Mutating a nanobody against a Pseudomonas response regulator

The target was a response regulator from Pseudomonas: MTEHKVAILLIEDDIATQILVRDVLECSGYTCTTVGSAEAGMRLLEAFKPALILLDINLPGMDGVTAARQLKSAPQTRSIKLIGMSAHALINEISQIETADFDDFITKPFSYKALLQVVEAQLAKS

The starting nanobody, numbered sequentially along its chain, was: EVQLVESGGGVVQPGGSLRLSCVASRILDDPWYMAWYRQTPGNQRDWLATILSERVKQYADSVKGRFTVSRDNAKNTVYLQMNSLRPEDTALYYCRDIVRDYWGQGTLVTVSS

A model of the two together, with the target as the first chain:
């Protein structure tokens, strides 16, 4: 039997959050590749196609809202499910924006269960 | 700063094999995500294979089943094993450090009878 695990990309600059998310996802049978910036994520996506992207809204350099717009406009990446990760206060600000390029959101801080529920729900819609 | 040096290119007959190496000038920090590309004159570089870990690899359809990417972290080296080579595999082959957007100088592979 092949060991082909569903691949998830995490775009997140905070190392502690990278470790937490990777551990949760890998314990649940996914692979989780991490990059620390939207720019590095865009480069990786030219050479790697994950089933789903977790994208922190608050990134240094290119922010997550801008990154989401670019991902949804490009043919190579527009079909990949995109979950935003954001603090509660930022989610309220984002909900006032007319353009929504995210398929779902998760609020920081999040439980292991909440993270897995959102990820599994989006992968089921594929 | 990191420099990437490809080697292992050469002239082979169709059906032959080569193993390319890409050596980094120093120990790379995490993450260490590497890819191989190739380029023919007048064309853009074509993606061939990506290695994110020994468990996470992806290949372009044109090389799937013939090329295998691997790495040896102790030697700071990524390999591209190329089997069943065809004349259309003739190209300059590059490795890339994806996160840092760094490219090697390339190594030439010529497949001709």
């Amino acid at each position: 039997m092949t060991e082909h695990k569903v691949a998830i990309l995490l775009i997140e600059d905070d190392i502690a959050t990278q470790i937490l998310v990777r551990d949760v996802l890998e314990c649940s049978g996914y692979t989780c590749t991490t990059v620390g910036s939207a720019e590095a994520g865009m480069r990786l996506l030219e050479a790697f196609k994950p089933a789903l992207i977790l994208l922190d809204i608050n990134l240094p350099g290119m922010d997550g809202v801008t990154a989401a717009r670019q991902l949804k406009s490009a043919p190579q990446t527009r079909s990949i499910k995109l979950i935003g990760m954001s603090a509660h206060a930022l989610i309220n600000e984002i909900s006032q924006i007319e353009t929504a390029d995210f398929d779902d959101f998760i609020t920081k801080p999040f439980s292991y269960k909440a993270l897995l529920q959102v990820v599994e729900a989006q992968l089921a819609k594929s | 700063e990191v420099q990437l040096v490809e080697s292992g290119g050469g002239v082979v007959q169709p059906g032959g094999s080569l193993r390319l190496s890409c050596v980094a000038s120093r120990i790379l920090d995490d993450p260490w995500y590497m890819a191989w590309y190739r380029q023919t004159p007048g064309n853009q570089r074509d993606w061939l294979a990506t290695i994110l870990s020994e468990r996470v690899k992806q290949y372009a359809d044109s090389v799937k089943g013939r090329f295998t990417v691997s790495r040896d972290n102790a030697k700071n080296t990524v390999y591209l094993q190329m089997n069943s080579l065809r004349p259309e595999d003739t190209a300059l082959y590059y490795c890339r450090d994806i996160v840092r957007d760094y490219w090697g100088q390339g190594t030439l592979v010529t497949v001709s009878s």

All structures and outcomes here were computed, and none was measured in an experiment.

The first variant made A35S/R55P in the starting binder, the initial reference. A35 in CDR1 grazed target A47, while R55 in CDR2 sat near the similarly charged target K5. Carrying both mutations, the binder was predicted to bind worse. It could not be placed reliably on the target, so no contacts explained why.

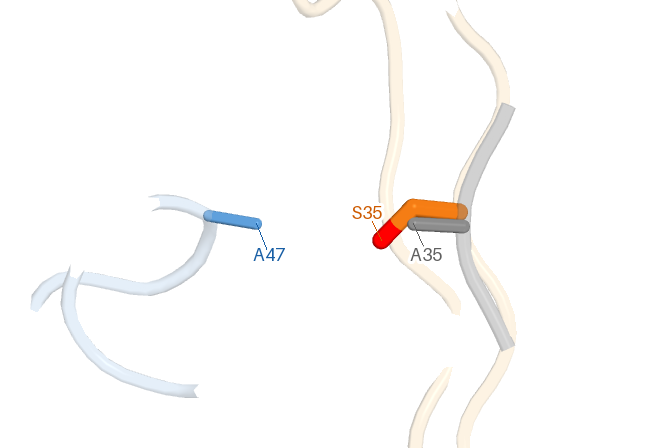
A35S beside target A47, with the old side chain gray, the new one orange and target residues blue. Throughout, dashed lines are the polar contacts of just the one model drawn; the text goes by what most predictions agree on, which may be fewer bonds.

L52E/R96S changed a CDR2 leucine lying against target T33, L44 and F48, and a CDR3 arginine that formed a salt bridge with target E46 near R43. This variant was predicted to bind far less tightly than the reference. No clear binding mode emerged. Burying a charge in a greasy patch was a plausible cost, though R96S may have contributed.

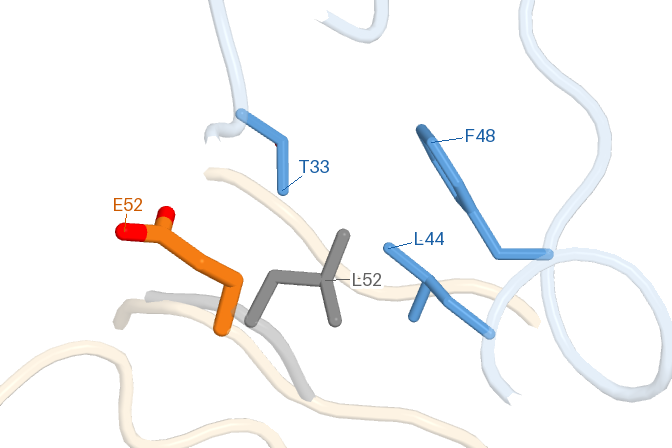
L52E with target T33, L44 and F48, the variant overlaid on the reference pose.

In Q58W/D101Q, the old glutamine touched target F48 and hydrogen-bonded to the K49 backbone, while the aspartate rested against target R43. With these mutations installed, the binder was expected to be far inferior. Its placement was uncertain, but tryptophan may have been too bulky to stand in for glutamine.

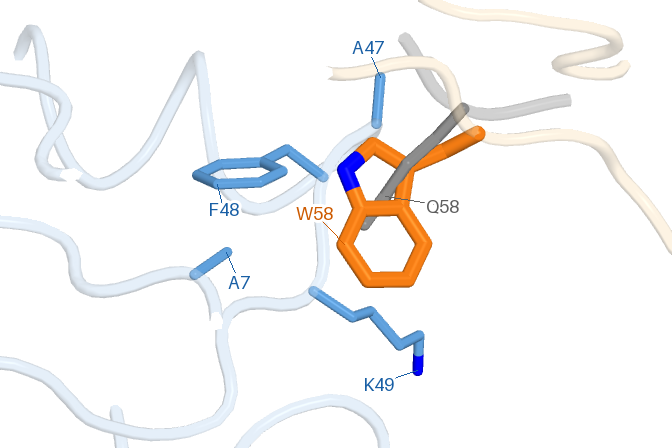
Q58W with target A7, A47, F48 and K49.

L52I/V99I altered the leucine on target T33, L44 and F48, and a CDR3 valine whose backbone hydrogen-bonded to target R43. In the predictions, this looked like a far better binder, and it became the reference. I52 kept target T33 and F48, while I99 retained the backbone bond and reached target A40. Binder Y33 lost target V35, I98 lost its bond to target R43, and R96 no longer sat near that arginine. A closer hydrophobic fit probably helped, though neither mutation could be credited alone.

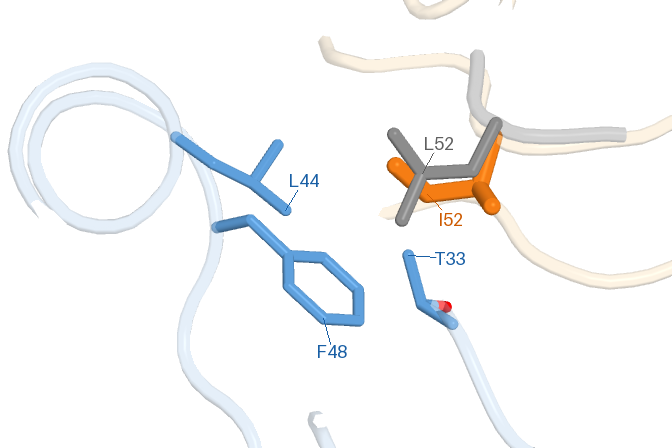
L52I with target T33, L44 and F48.

Y33S/A35L changed CDR1, where the tyrosine lay across target T33 and L44 and hydrogen-bonded to the T34 backbone, and the alanine brushed target A47. Carrying this pair, the binder had far worse predicted binding. It found no dependable position. Serine likely left a hollow, and leucine may have crowded its surroundings.

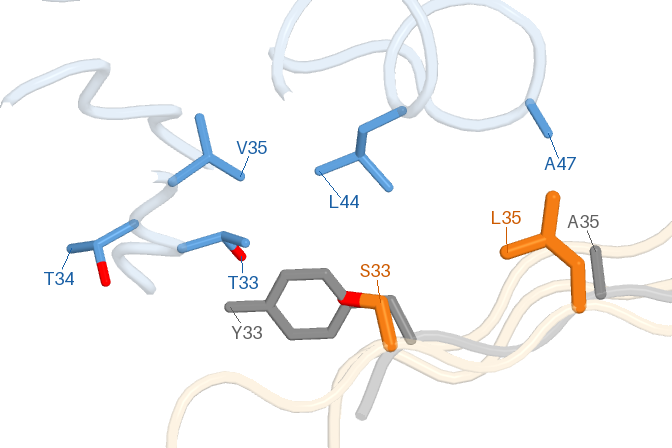
Y33S/A35L with target T33, T34, V35, L44 and A47.

I52V/I99L replaced both new isoleucines, one on target T33 and F48, the other on A40 and bonded to R43. The variant was computed to bind less tightly than the reference. Those contacts all survived, and L99 added target V35, so the contacts did not explain the decline.

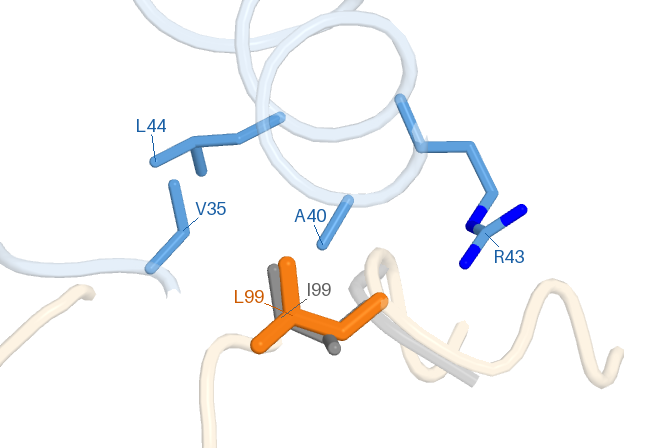
I99L with target V35, A40, R43 and L44.

R96Q/I99E exchanged the arginine paired with target E46 and the isoleucine against target A40. With both installed, the binder was expected to be inferior. Q96 made no lasting contact. E99 kept its predecessor's contacts and hydrogen-bonded to the target G36 backbone, while binder I98 regained its bond to target R43. The new bonds may not have repaid the cost of stripping water from glutamate.

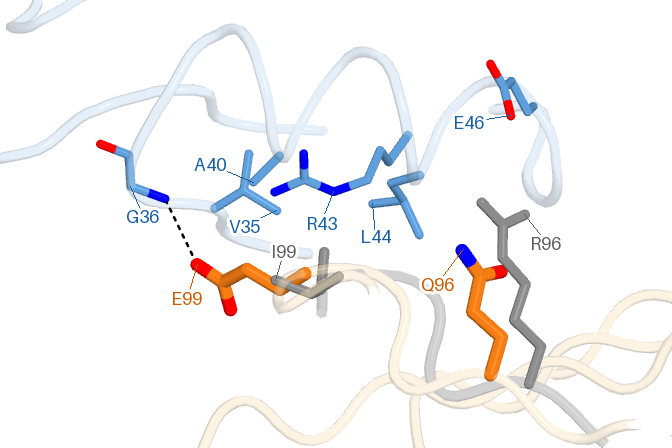
R96Q/I99E with target V35, G36, A40, R43, L44 and E46.

R55N/R96G removed two binder arginines, one near target K5 and one bridging to target E46. The variant looked like a better binder in the modelling and became the reference. N55 only skimmed target T2, and G96 had no stable partner. Relief of repulsion from K5 was a possible reason, and the salt bridge was evidently dispensable in this combination.

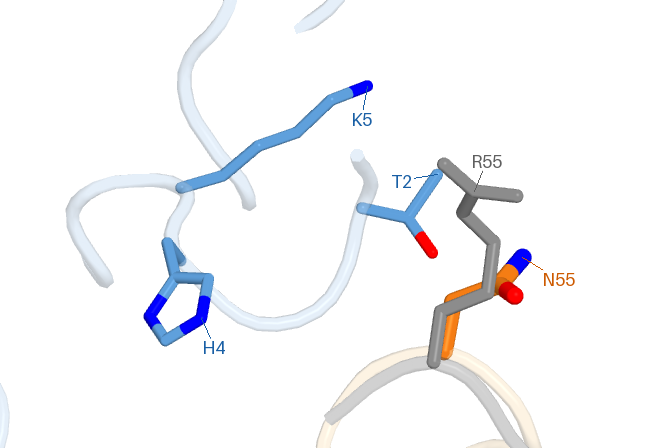
R55N with target T2, H4 and K5.

Y33H/I98V shrank the tyrosine contacting target T33, T34 and L44, and a CDR3 isoleucine on target L44 and A47. Carrying these, the binder was predicted to bind far worse. H33 kept only L44 and V98 only A47, although binder I52 picked up L44. The shorter side chains apparently could not span the same surface.

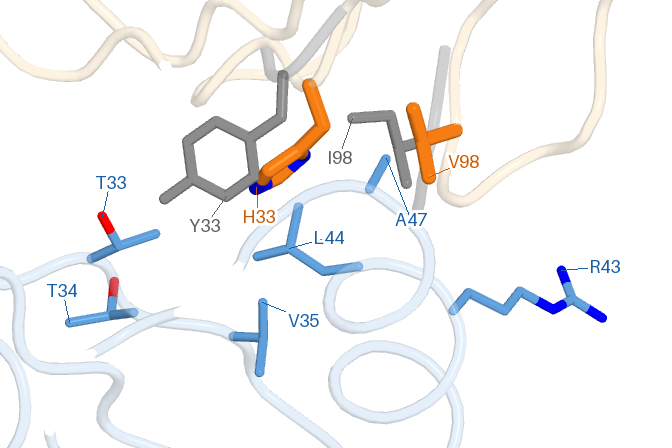
Y33H/I98V with target T33, T34, V35, R43, L44 and A47.

P31Q/G96T replaced a CDR1 proline that scarcely reached target T34 and a glycine with no steady contact. This variant was predicted to bind more tightly and took over as the reference. Q31 hydrogen-bonded to target Q18 and to both the side chain and backbone of T34. These bonds were the likelier explanation, though T96, still without a partner, might have steadied its loop.

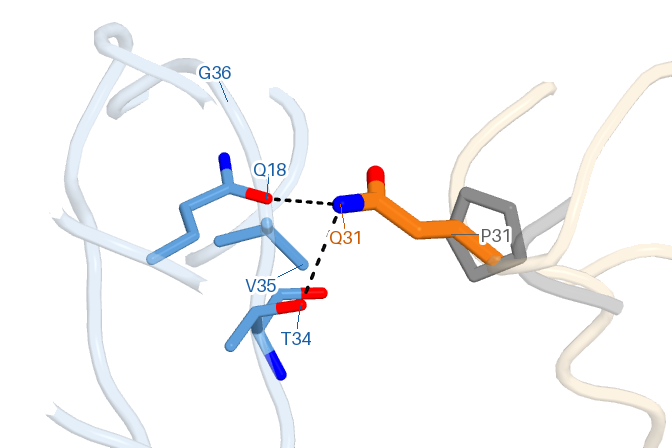
P31Q with target Q18, T34, V35 and G36.

Y33T/D101Y changed the tyrosine on target T33, T34 and L44, and the aspartate against target R43. With these installed, the binder was expected to prove far inferior. Y101 still met R43, but the new threonine hardly reached L44, and binder Q31 lost its hydrogen bonds. This suggested that Y33 also helped position CDR1.

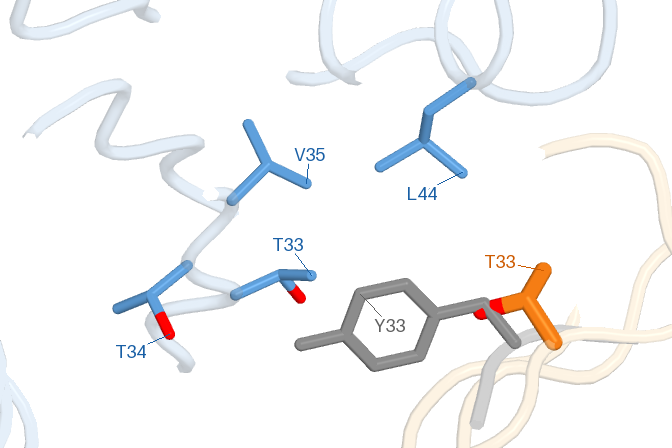
Y33T with target T33, T34, V35 and L44.

I52L/I98F swapped one isoleucine on target T33 and F48 and another on target L44 and A47. The modelled variant looked like a far worse binder. Yet L52 regained L44, binder I99 also reached it, and F98 added packing and a backbone bond to target R43. Framework residue W47 lost a hydrogen bond to the target A47 backbone, so the reshaped side chains may have shifted the binder. More contacts did not mean a better fit.

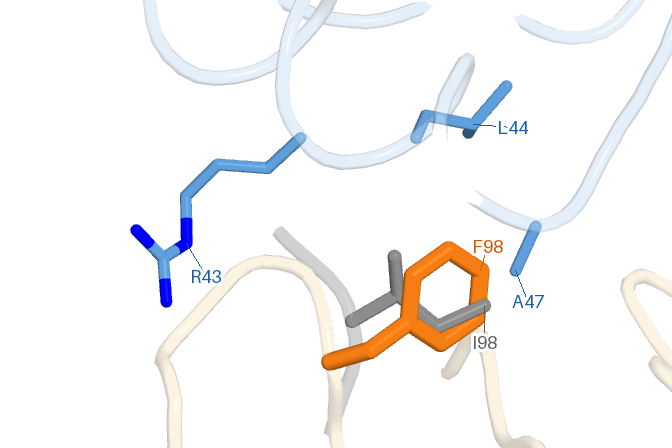
I98F with target R43, L44 and A47.

In T50S/I99T, the old CDR2 threonine hydrogen-bonded to the target A47 backbone, and the isoleucine engaged target A40 and R43. Carrying both changes, the binder was computed to bind far worse. S50 kept its bond, whereas T99 touched target A40 and L44 but lost the backbone bond to R43. That loss, or reduced hydrophobic bulk at either position, could have been responsible.

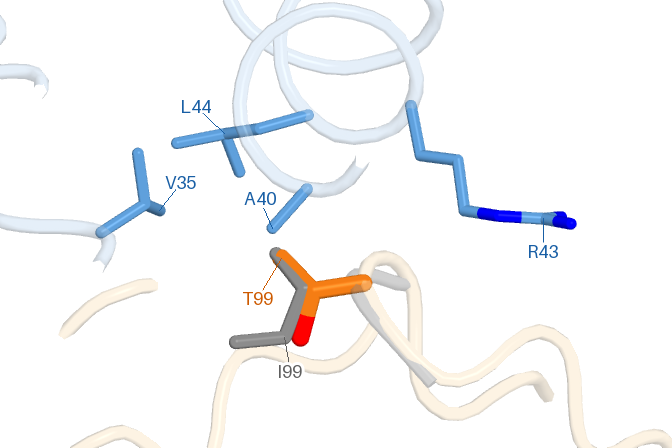
I99T with target V35, A40, R43 and L44.

Q31N/V56T altered the glutamine bonded to target Q18 and T34, and a CDR2 valine against target T31 and F48. The variant was predicted to bind less tightly. N31 held only the bond to the T34 side chain, T56 kept only F48, and binder W47 lost its bond to target A47. Asparagine was probably too short, and threonine may have been too polar.

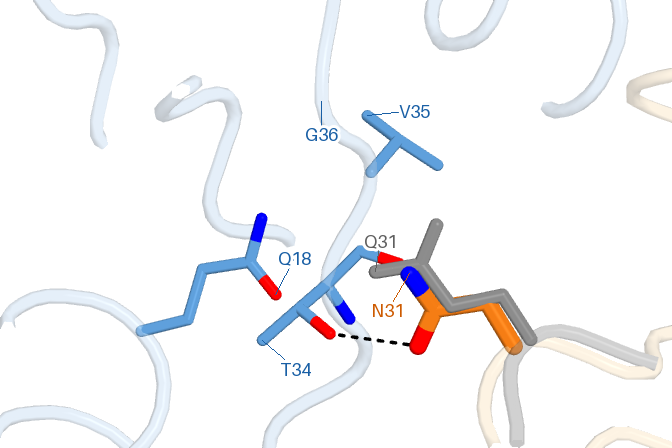
Q31N with target Q18, T34, V35 and G36.

I52N/Q58F changed two neighbours of target F48: the isoleucine also touched target T33, and the glutamine lay along target K49, bonding to its backbone. With this pair installed, the binder was expected to be far inferior. No reliable arrangement emerged. The chemistry was plausibly mismatched, with an amide on a greasy patch and a ring unable to make glutamine's hydrogen bond.

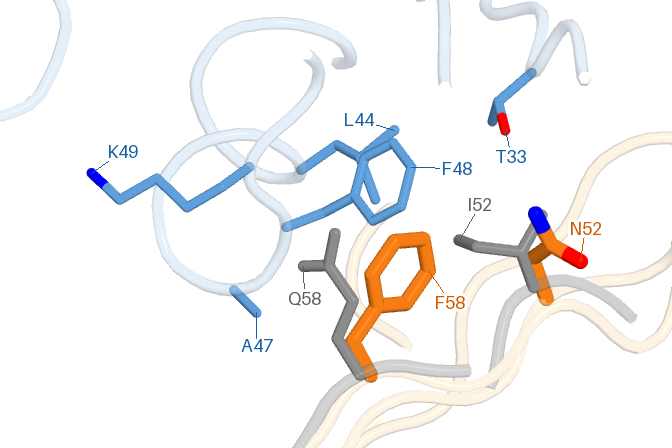
I52N/Q58F with target T33, L44, A47, F48 and K49, the variant overlaid on the reference pose.

Q31Y/A35L enlarged the glutamine bridging target Q18 and T34 and the alanine just touching target A47. The variant looked far worse in predicted binding. Its position was unresolved. Both variants containing A35L fared badly, hinting at limited room there, but neither isolated it.

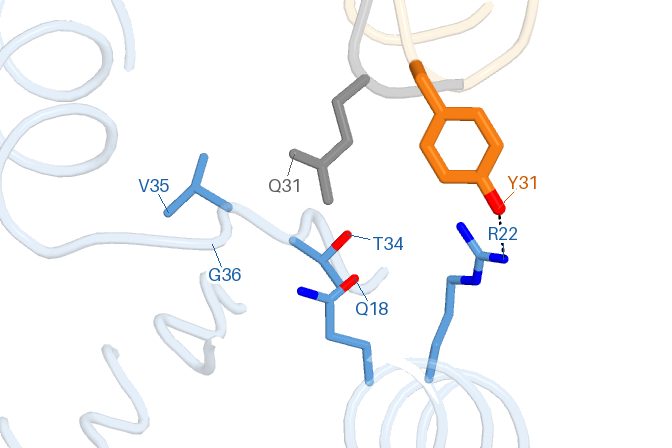
Q31Y with target Q18, R22, T34, V35 and G36.

Y33Q/T50I replaced two residues that hydrogen-bonded to the target backbone, at T34 and A47 respectively. Carrying these mutations, the binder was predicted to bind far worse. It had no convincing placement, perhaps because glutamine lacked the ring's broad face and isoleucine lacked threonine's hydroxyl.

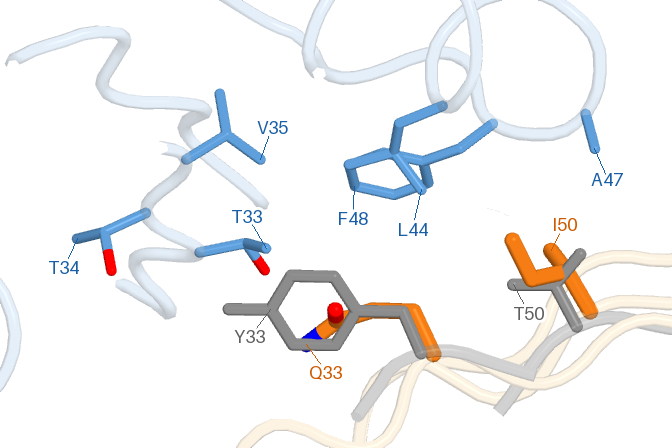
Y33Q/T50I with target T33, T34, V35, L44, A47 and F48.

I98L/D101E changed the isoleucine on target L44 and A47 and the aspartate against target R43. This variant was computed to bind less tightly than the reference. The packing remained and E101 gained a salt bridge to R43, but binder W47 lost its bond to target A47. A small change in seating may have outweighed the new charge pair.

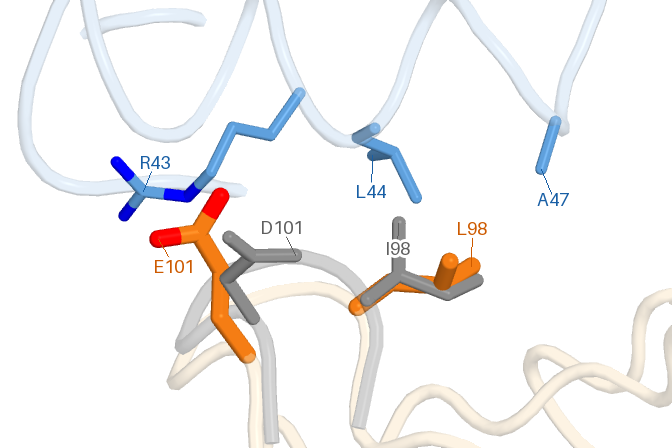
I98L/D101E with target R43, L44 and A47.

The best design carried P31Q/L52I/R55N/R96T/V99I, had a confidently modelled interface, and was predicted to bind far better than the start: EVQLVESGGGVVQPGGSLRLSCVASRILDDQWYMAWYRQTPGNQRDWLATIISENVKQYADSVKGRFTVSRDNAKNTVYLQMNSLRPEDTALYYCTDIIRDYWGQGTLVTVSS

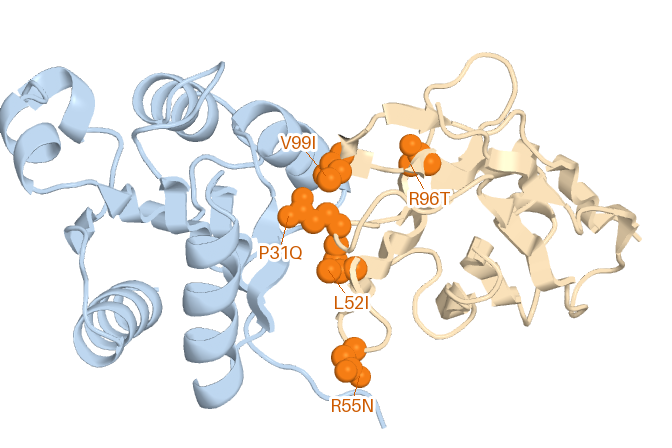
The final complex, with the target pale blue, the binder pale orange and side chains that differ from the start as orange spheres.

Against this target, the predictions favored closely fitted hydrophobic cover over the strand and helix surface around T33, A40, L44, A47 and neighbouring F48. The binder supplied it with aromatic Y33 and W47 and branched I52, V56, I98 and I99. Around that core, they favored hydrogen bonds to the target backbone, from binder Q31 and Y33 to T34, W47 and T50 to A47, and Q58 to K49. Binder D101 and the I99 backbone engaged target R43.

Because mutations came in pairs, single-position lessons remained inferences. The predictions leaned toward a long amide at binder position 31, alanine at 35, and neutral residues at 55 and 96, with no salt bridge required. They argued against replacing Y33, putting polar residues at 52 or 99, placing aromatics at 58, or assuming that leucine or valine could stand in for a well-fitted isoleucine.